Client: How can a binder cover exposed leucine and phenylalanine side chains while satisfying the arginines and lysines around them? That is the problem on this putative DsrE family protein from Desulfovibrionaceae.

Target: MSKYLFVLARGPEDGGRVERCLRLARLAVLKGHEVSLFLMDEAVLLAQRFICSQPDKLPEVAPDALCQHFQFLRKARASILLDVHSARQRLGIRPALPSGLALMSDAAMLDLAEESKVFSF

Starting 92-residue minibinder: SRLIREIIEKVEEILSGRVRSREERRRRIREIIALLQEILTGGEEDPHEFRLDYVFLVLRNILAEEDPDEEEVRRQLREVLREVRSILEAMS

Here is the predicted structure of the unmutated complex.
Amino acid sequence: MSKYLFVLARGPEDGGRVERCLRLARLAVLKGHEVSLFLMDEAVLLAQRFICSQPDKLPEVAPDALCQHFQFLRKARASILLDVHSARQRLGIRPALPSGLALMSDAAMLDLAEESKVFSF
Amino acid sequence: SRLIREIIEKVEEILSGRVRSREERRRRIREIIALLQEILTGGEEDPHEFRLDYVFLVLRNILAEEDPDEEEVRRQLREVLREVRSILEAMS
């Protein structure tokens, strides 16, 4: 078992990078690794987009796949962490976060990175 | 589909009552997880991968509990069996 930290700064508008990040994070879980996903900048918007309002429909592949990978990480209890500054800027001063999501400072993220294999997107 | 059939057979063996110990059951569940890992990390997108993701997570959670309730484990394995059988049927 290794610790992996996936840092994602791109939002839903950059579906290719978001998809690659989430797909690799899912694969790391499937390979038996401990996974953290750190969302910063526009990526914090993923926490709003995919958790509370995604219906079970037969959509086009890309949006559905992103939501499904994100929900897999939540159900797998990967650590989904939001940069406190980005979340404040884009989600509000005291954002209501679903269960399993947490805010994290830059300092705490660097502590986590010291013990992790880090991928940045 | 060969790996899916093998998963079904292994789940059926556990549920048949021929698996005599909790330790042997855990070993067989780890074998099923390895088959799922082979399917899910094999590089090709599968239209059923998200259903198989669910099966993977259920089995992983069974193994995560040190002293699981035996009846709950059997219920979860029956659910896994129904799901994997349904996936195999959809492949044909």

Consultant: It takes a balance of nonpolar packing and polar pairing. All structures and binding outcomes here are computed, not measured. Each step is compared with the parent sequence, the best design so far.

Client: Take the binder substitutions leucine 40 to serine, phenylalanine 50 to tyrosine and arginine 60 to methionine. The originals touch target Leu30, Gln68/His69 and Ala76, respectively. Is binding predicted to strengthen or weaken?

Consultant: It is predicted to weaken greatly, with no reliable pose. Losing leucine's packing or arginine's backbone hydrogen bond could be responsible.

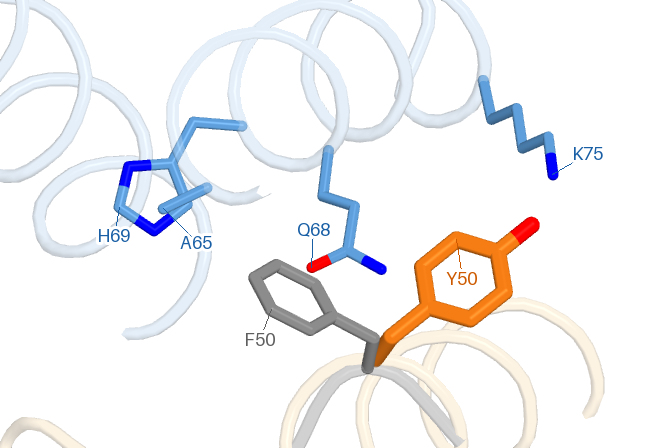
Phenylalanine 50 (gray) to tyrosine (orange), overlaid on the parent pose, with target Gln68 and His69 (blue). Only one of the repeated predictions is pictured each time, with dashes for its possible hydrogen bonds; the text follows the consensus of the predictions, so the two can differ.

Client: Do glutamate 45 to asparagine and phenylalanine 56 to isoleucine weaken the modelled interaction? The loop glutamate has no steady partner; the phenylalanine, in helix 3, meets target Leu30 and Phe72.

Consultant: Yes, sharply in the prediction, leaving no credible complex. Isoleucine may fail to replace the ring's broad surface.

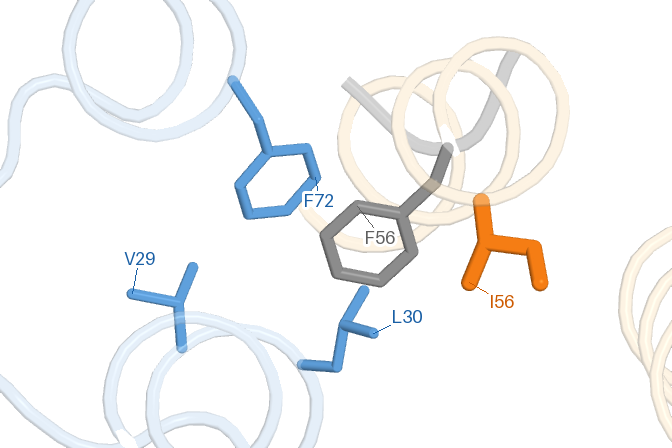
Phenylalanine 56 to isoleucine, near target Leu30 and Phe72.

Client: Compare leucine 40 to aspartate plus arginine 60 to lysine with the parent sequence, where they contact target Leu30 and Ala76. Which is predicted to bind more tightly?

Consultant: The parent sequence, by a wide predicted margin. The variant's placement is uncertain; a carboxylate probably suits target Leu30 poorly.

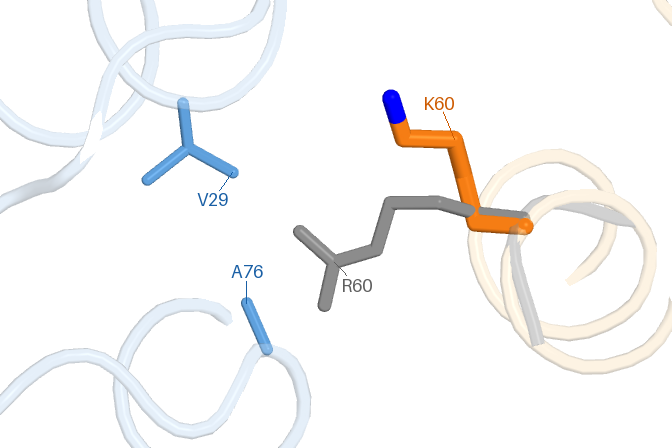
Arginine 60 to lysine, overlaid on the parent pose near target Val29 and Ala76.

Client: Predict the consequence of leucine 40 to phenylalanine, threonine 41 to tyrosine and leucine 57 to phenylalanine. The first two, in helix 2, touch target Leu30; the third touches target Phe72, Lys75 and Ala76.

Consultant: Much weaker engagement is expected. No convincing pose emerges, perhaps because the rings crowd the interface.

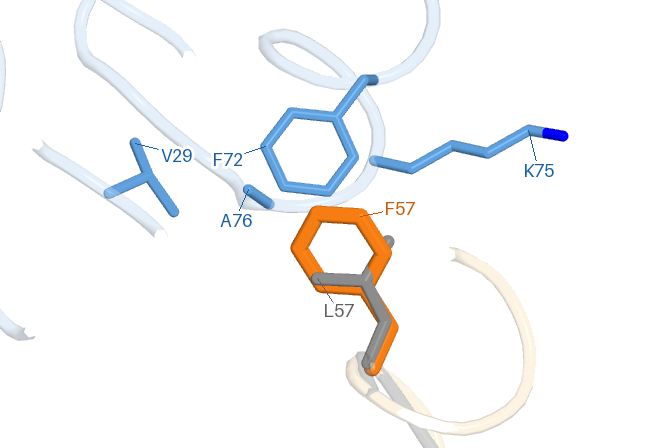
Leucine 57 to phenylalanine, overlaid on the parent pose near target Phe72, Lys75 and Ala76.

Client: Is predicted binding gained or reduced with phenylalanine 50 to tryptophan, beside target Gln68 and His69, and leucine 57 to lysine, beside target Phe72 and Lys75?

Consultant: Greatly reduced, as modelled, without a dependable pose. The new lysine may repel target Lys75.

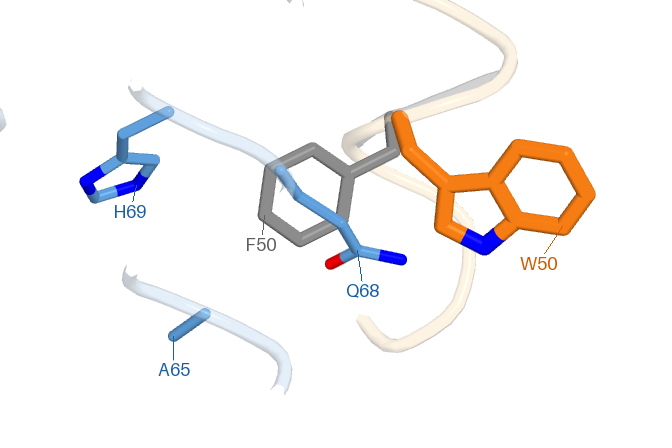
Phenylalanine 50 to tryptophan, overlaid on the parent pose near target Gln68 and His69.

Client: Do phenylalanine 50 to valine, phenylalanine 56 to tryptophan and leucine 57 to tyrosine weaken computed binding? Their present partners include target Gln68, Leu30 and Phe72.

Consultant: Yes, predicted binding falls steeply, and the placement is unresolved. Two larger side chains may not fit around target Phe72.

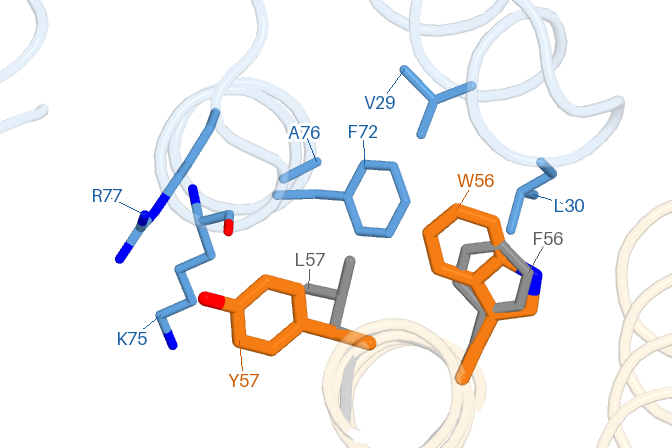
Phenylalanine 56 to tryptophan and leucine 57 to tyrosine, overlaid on the parent pose near target Phe72.

Client: Are threonine 41 to tryptophan, phenylalanine 50 to valine and leucine 57 to tryptophan expected to strengthen or weaken binding? They face target Leu30, Gln68 and Phe72, respectively.

Consultant: They are predicted to weaken it severely. No clear pose forms; excess bulk is again plausible.

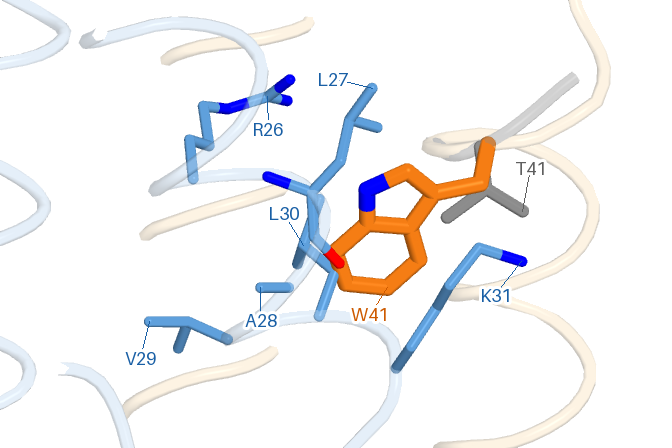
Threonine 41 to tryptophan, overlaid on the parent pose near target Leu30.

Client: Do glutamate 45 to arginine, glutamate 49 to lysine and phenylalanine 56 to histidine weaken the predicted interaction? The first lacks steady contacts, the second grazes target Arg26 and His69, and the third covers target Leu30 and Phe72.

Consultant: Yes, the computed interaction is far weaker, with no trustworthy arrangement. Positive charge near target Arg26 or the more polar ring could contribute.

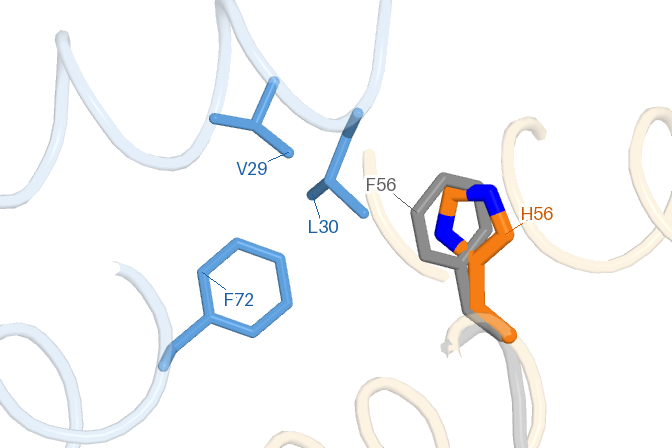
Phenylalanine 56 to histidine, overlaid on the parent pose near target Leu30 and Phe72.

Client: Which is expected to bind more tightly, the parent sequence or phenylalanine 50 to tyrosine with valine 58 to glutamate? The phenylalanine touches target Gln68 and His69; the valine has no steady partner.

Consultant: The variant, by a large predicted margin, so it becomes the parent sequence. Binder Tyr50 lies against target Leu58, Ala62, Pro63 and Gln68, and binder Glu58 forms a salt bridge with target Lys75. Binder Asn61 hydrogen-bonds to that lysine's backbone, though binder Phe56 leaves target Phe72. The charge pair may anchor helix 3, but neither substitution is tested alone.

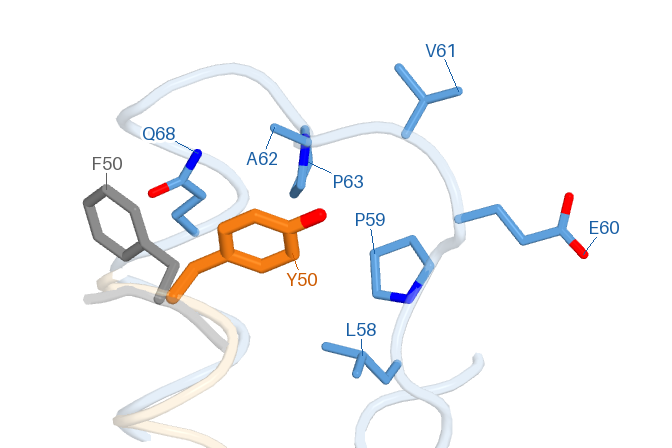
Phenylalanine 50 to tyrosine, with the old binder overlaid on the new pose, near target Leu58, Pro63 and Gln68.

Client: What follows from leucine 40 to tyrosine, glutamate 49 to tryptophan and tyrosine 54 to phenylalanine? They currently contact target Leu30, Arg26 and Leu58/Lys75, respectively.

Consultant: Much weaker predicted engagement. Binder Tyr40 still reaches target Leu30, but Trp49 has no steady partner and Phe54 only brushes target Leu58. Salt bridges to target Arg26 and Lys75 disappear, a likely cost.

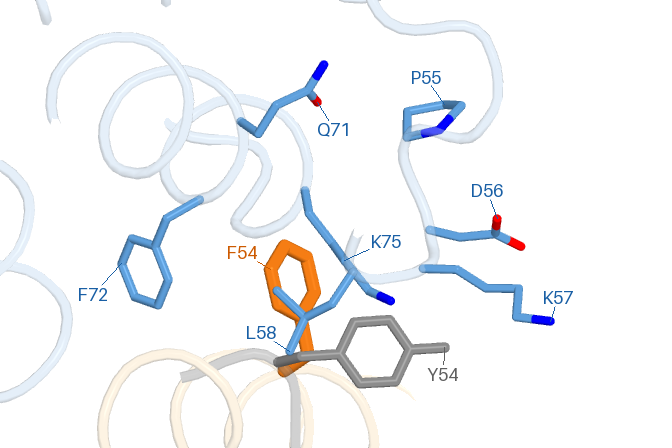
Tyrosine 54 to phenylalanine, near target Leu58 and Lys75.

Client: Is predicted binding gained or reduced with aspartate 53 to glutamate and alanine 64 to tyrosine? The aspartate pairs with target Arg26 and touches Phe72; the alanine skims target Arg77.

Consultant: Markedly reduced, in the model. Binder Glu53 keeps both partners and adds target Leu30, while Tyr64 adds little. Binder Glu49 and Tyr50 lose some packing, but the contacts hardly explain so large a drop.

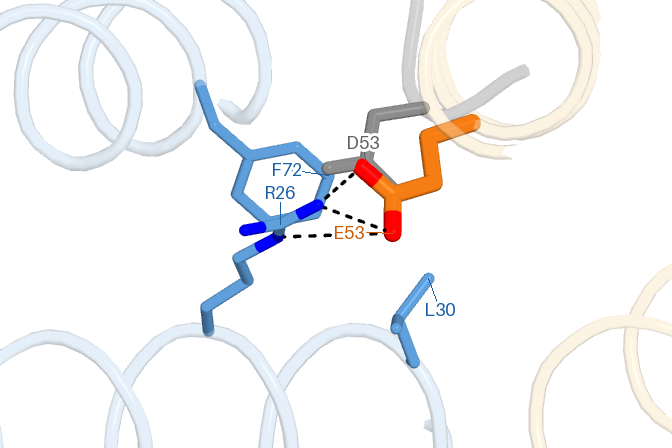
Aspartate 53 to glutamate, near target Arg26, Leu30 and Phe72.

Client: Do phenylalanine 56 to methionine, at target Leu30, and leucine 57 to tyrosine, at target Phe72, Lys75 and Ala76, weaken modelled binding?

Consultant: Yes, a heavy loss is expected, with no settled pose. Space around binder position 57 may be limited.

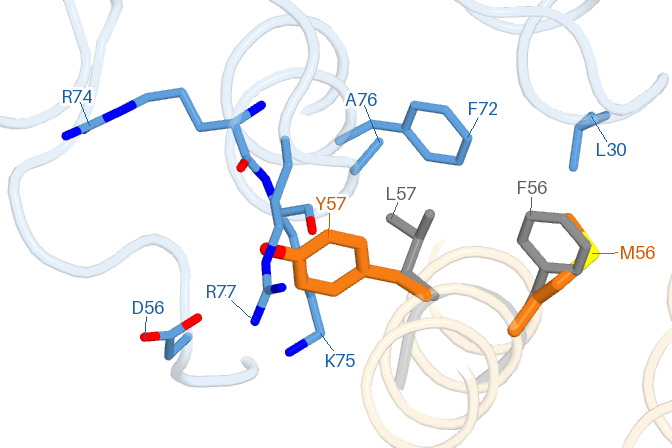
Leucine 57 to tyrosine and phenylalanine 56 to methionine, overlaid on the parent pose near target Leu30 and Phe72.

Client: Are leucine 40 to aspartate and tyrosine 50 to leucine expected to strengthen or weaken binding? The leucine meets target Leu30; the tyrosine meets target Gln68 and the loop around Pro63.

Consultant: They are predicted to weaken it greatly. The pose shifts, binder Leu50 moves toward target Arg26 and Phe72, and binder positions 37, 40 and 41 all release target Leu30. The charge may dislodge helix 2.

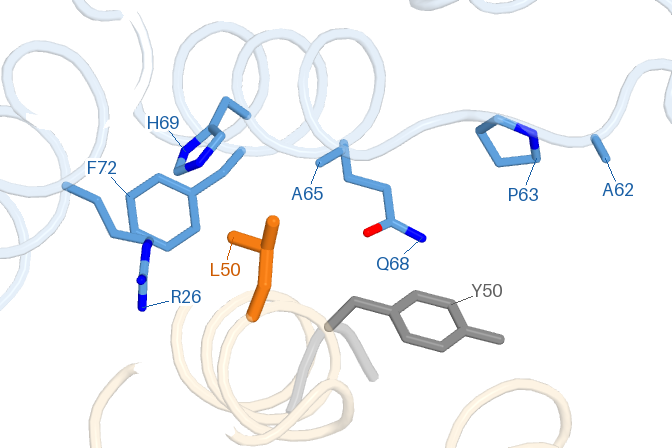
Tyrosine 50 to leucine, near target Arg26, Gln68, His69 and Phe72.

Client: Do tyrosine 50 to proline, at that same loop, and arginine 51 to lysine, against target Leu58, weaken the computed interaction?

Consultant: No, the predicted interaction is essentially unaffected, and the parent sequence stays. Binder Pro50 touches target Pro59 and Gln68, while Lys51 makes only glancing contact. New packing between binder Tyr54 and target Pro59 may compensate for the lost aromatic ring.

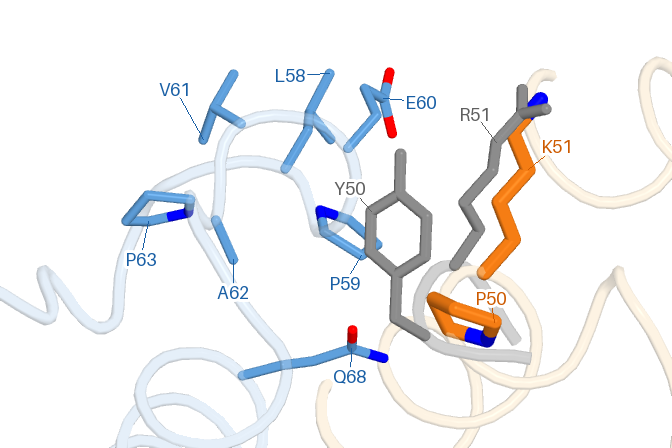
Tyrosine 50 to proline and arginine 51 to lysine, near target Pro59, Glu60 and Gln68.

Client: Compare tyrosine 54 to methionine plus leucine 57 to alanine with the parent sequence. The tyrosine touches target Leu58 and Lys75; the leucine, target Phe72, Lys75 and Ala76. Which is predicted to bind more tightly?

Consultant: The variant is predicted to, and both substitutions carry forward. Binder Met54 meets target Phe72 and Lys75, Ala57 keeps leucine's partners, and binder Phe56 regains target Phe72. Binder Tyr50 loses some loop contact, but slimmer side chains probably let helix 3 seat better.

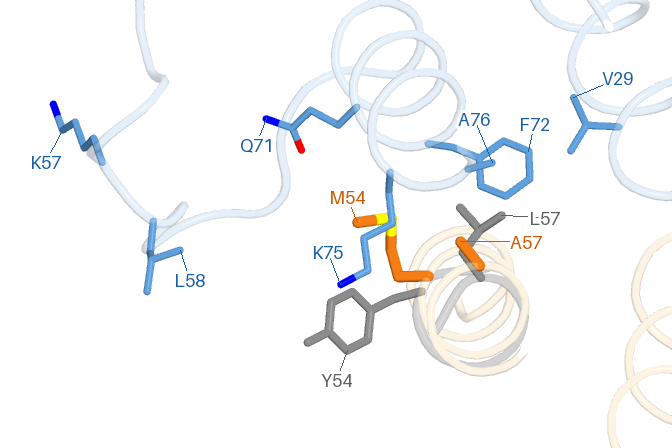
Leucine 57 to alanine and tyrosine 54 to methionine, near target Phe72, Lys75 and Ala76.

Client: Predict the consequence of aspartate 53 to leucine, glutamine 76 to lysine and glutamate 83 to valine. The aspartate bridges to target Arg26 and touches Phe72; the others, in helix 4, currently lack steady contacts.

Consultant: Stronger engagement is expected, making this the parent sequence. Binder Leu53 gives up the salt bridge but nestles among target Arg26, Leu30 and Phe72. Binder Val83 reaches target Leu58, while Lys76 stays unengaged. Added nonpolar burial probably helps, though the contributions cannot be separated.

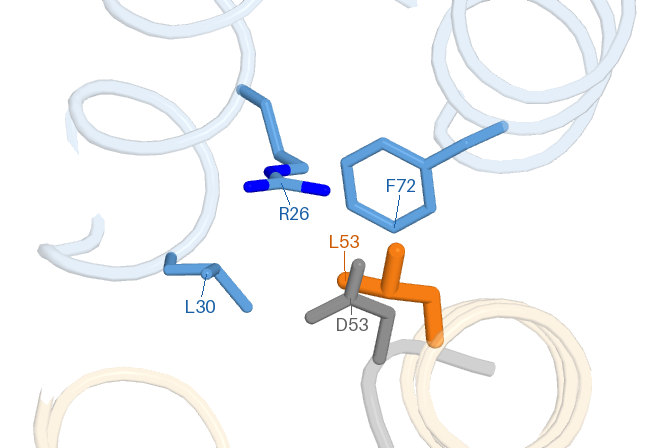
Aspartate 53 to leucine, near target Arg26, Leu30 and Phe72.

Client: Which design is best overall?

Consultant: That one, with a confidently modelled interface and predicted binding far better than at the start: SRLIREIIEKVEEILSGRVRSREERRRRIREIIALLQEILTGGEEDPHEYRLLMVFAELRNILAEEDPDEEEVRRKLREVLRVVRSILEAMS

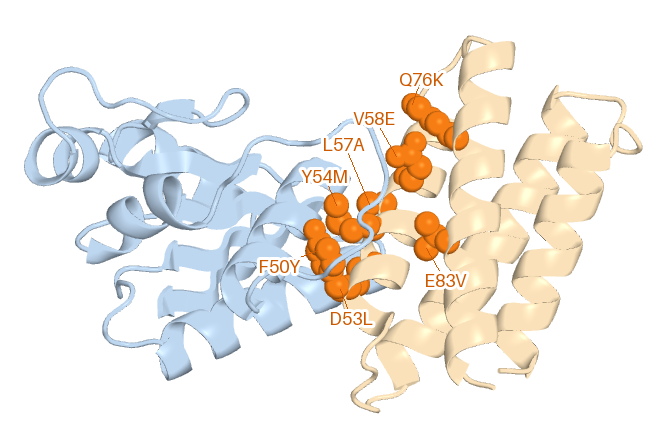
The final complex, with target pale blue, binder pale orange and side chains changed from the start as orange spheres.

Client: What does this target want from a binder?

Consultant: The predictions favor nonpolar cover for target Leu30 and Phe72: binder Leu40 and Thr41 on helix 2, then aliphatic Leu53, flexible Met54, aromatic Phe56 and small Ala57 on helix 3. Binder Tyr50 and Val83 cover the target's loop, although proline at 50 appears tolerated alongside Lys51.

At the rim, they favor acidic binder residues at 49 and 58, opposite target Arg26 and Lys75, with binder Gln37, Arg51, Arg60 and Asn61 hydrogen-bonding to the target's backbone.

They disfavor binders with polar or aromatic residues at 40, large rings at 41 or 57, lysine at 57, or replacements for Glu49 or Phe56. Since every step combines substitutions, these preferences remain inferences.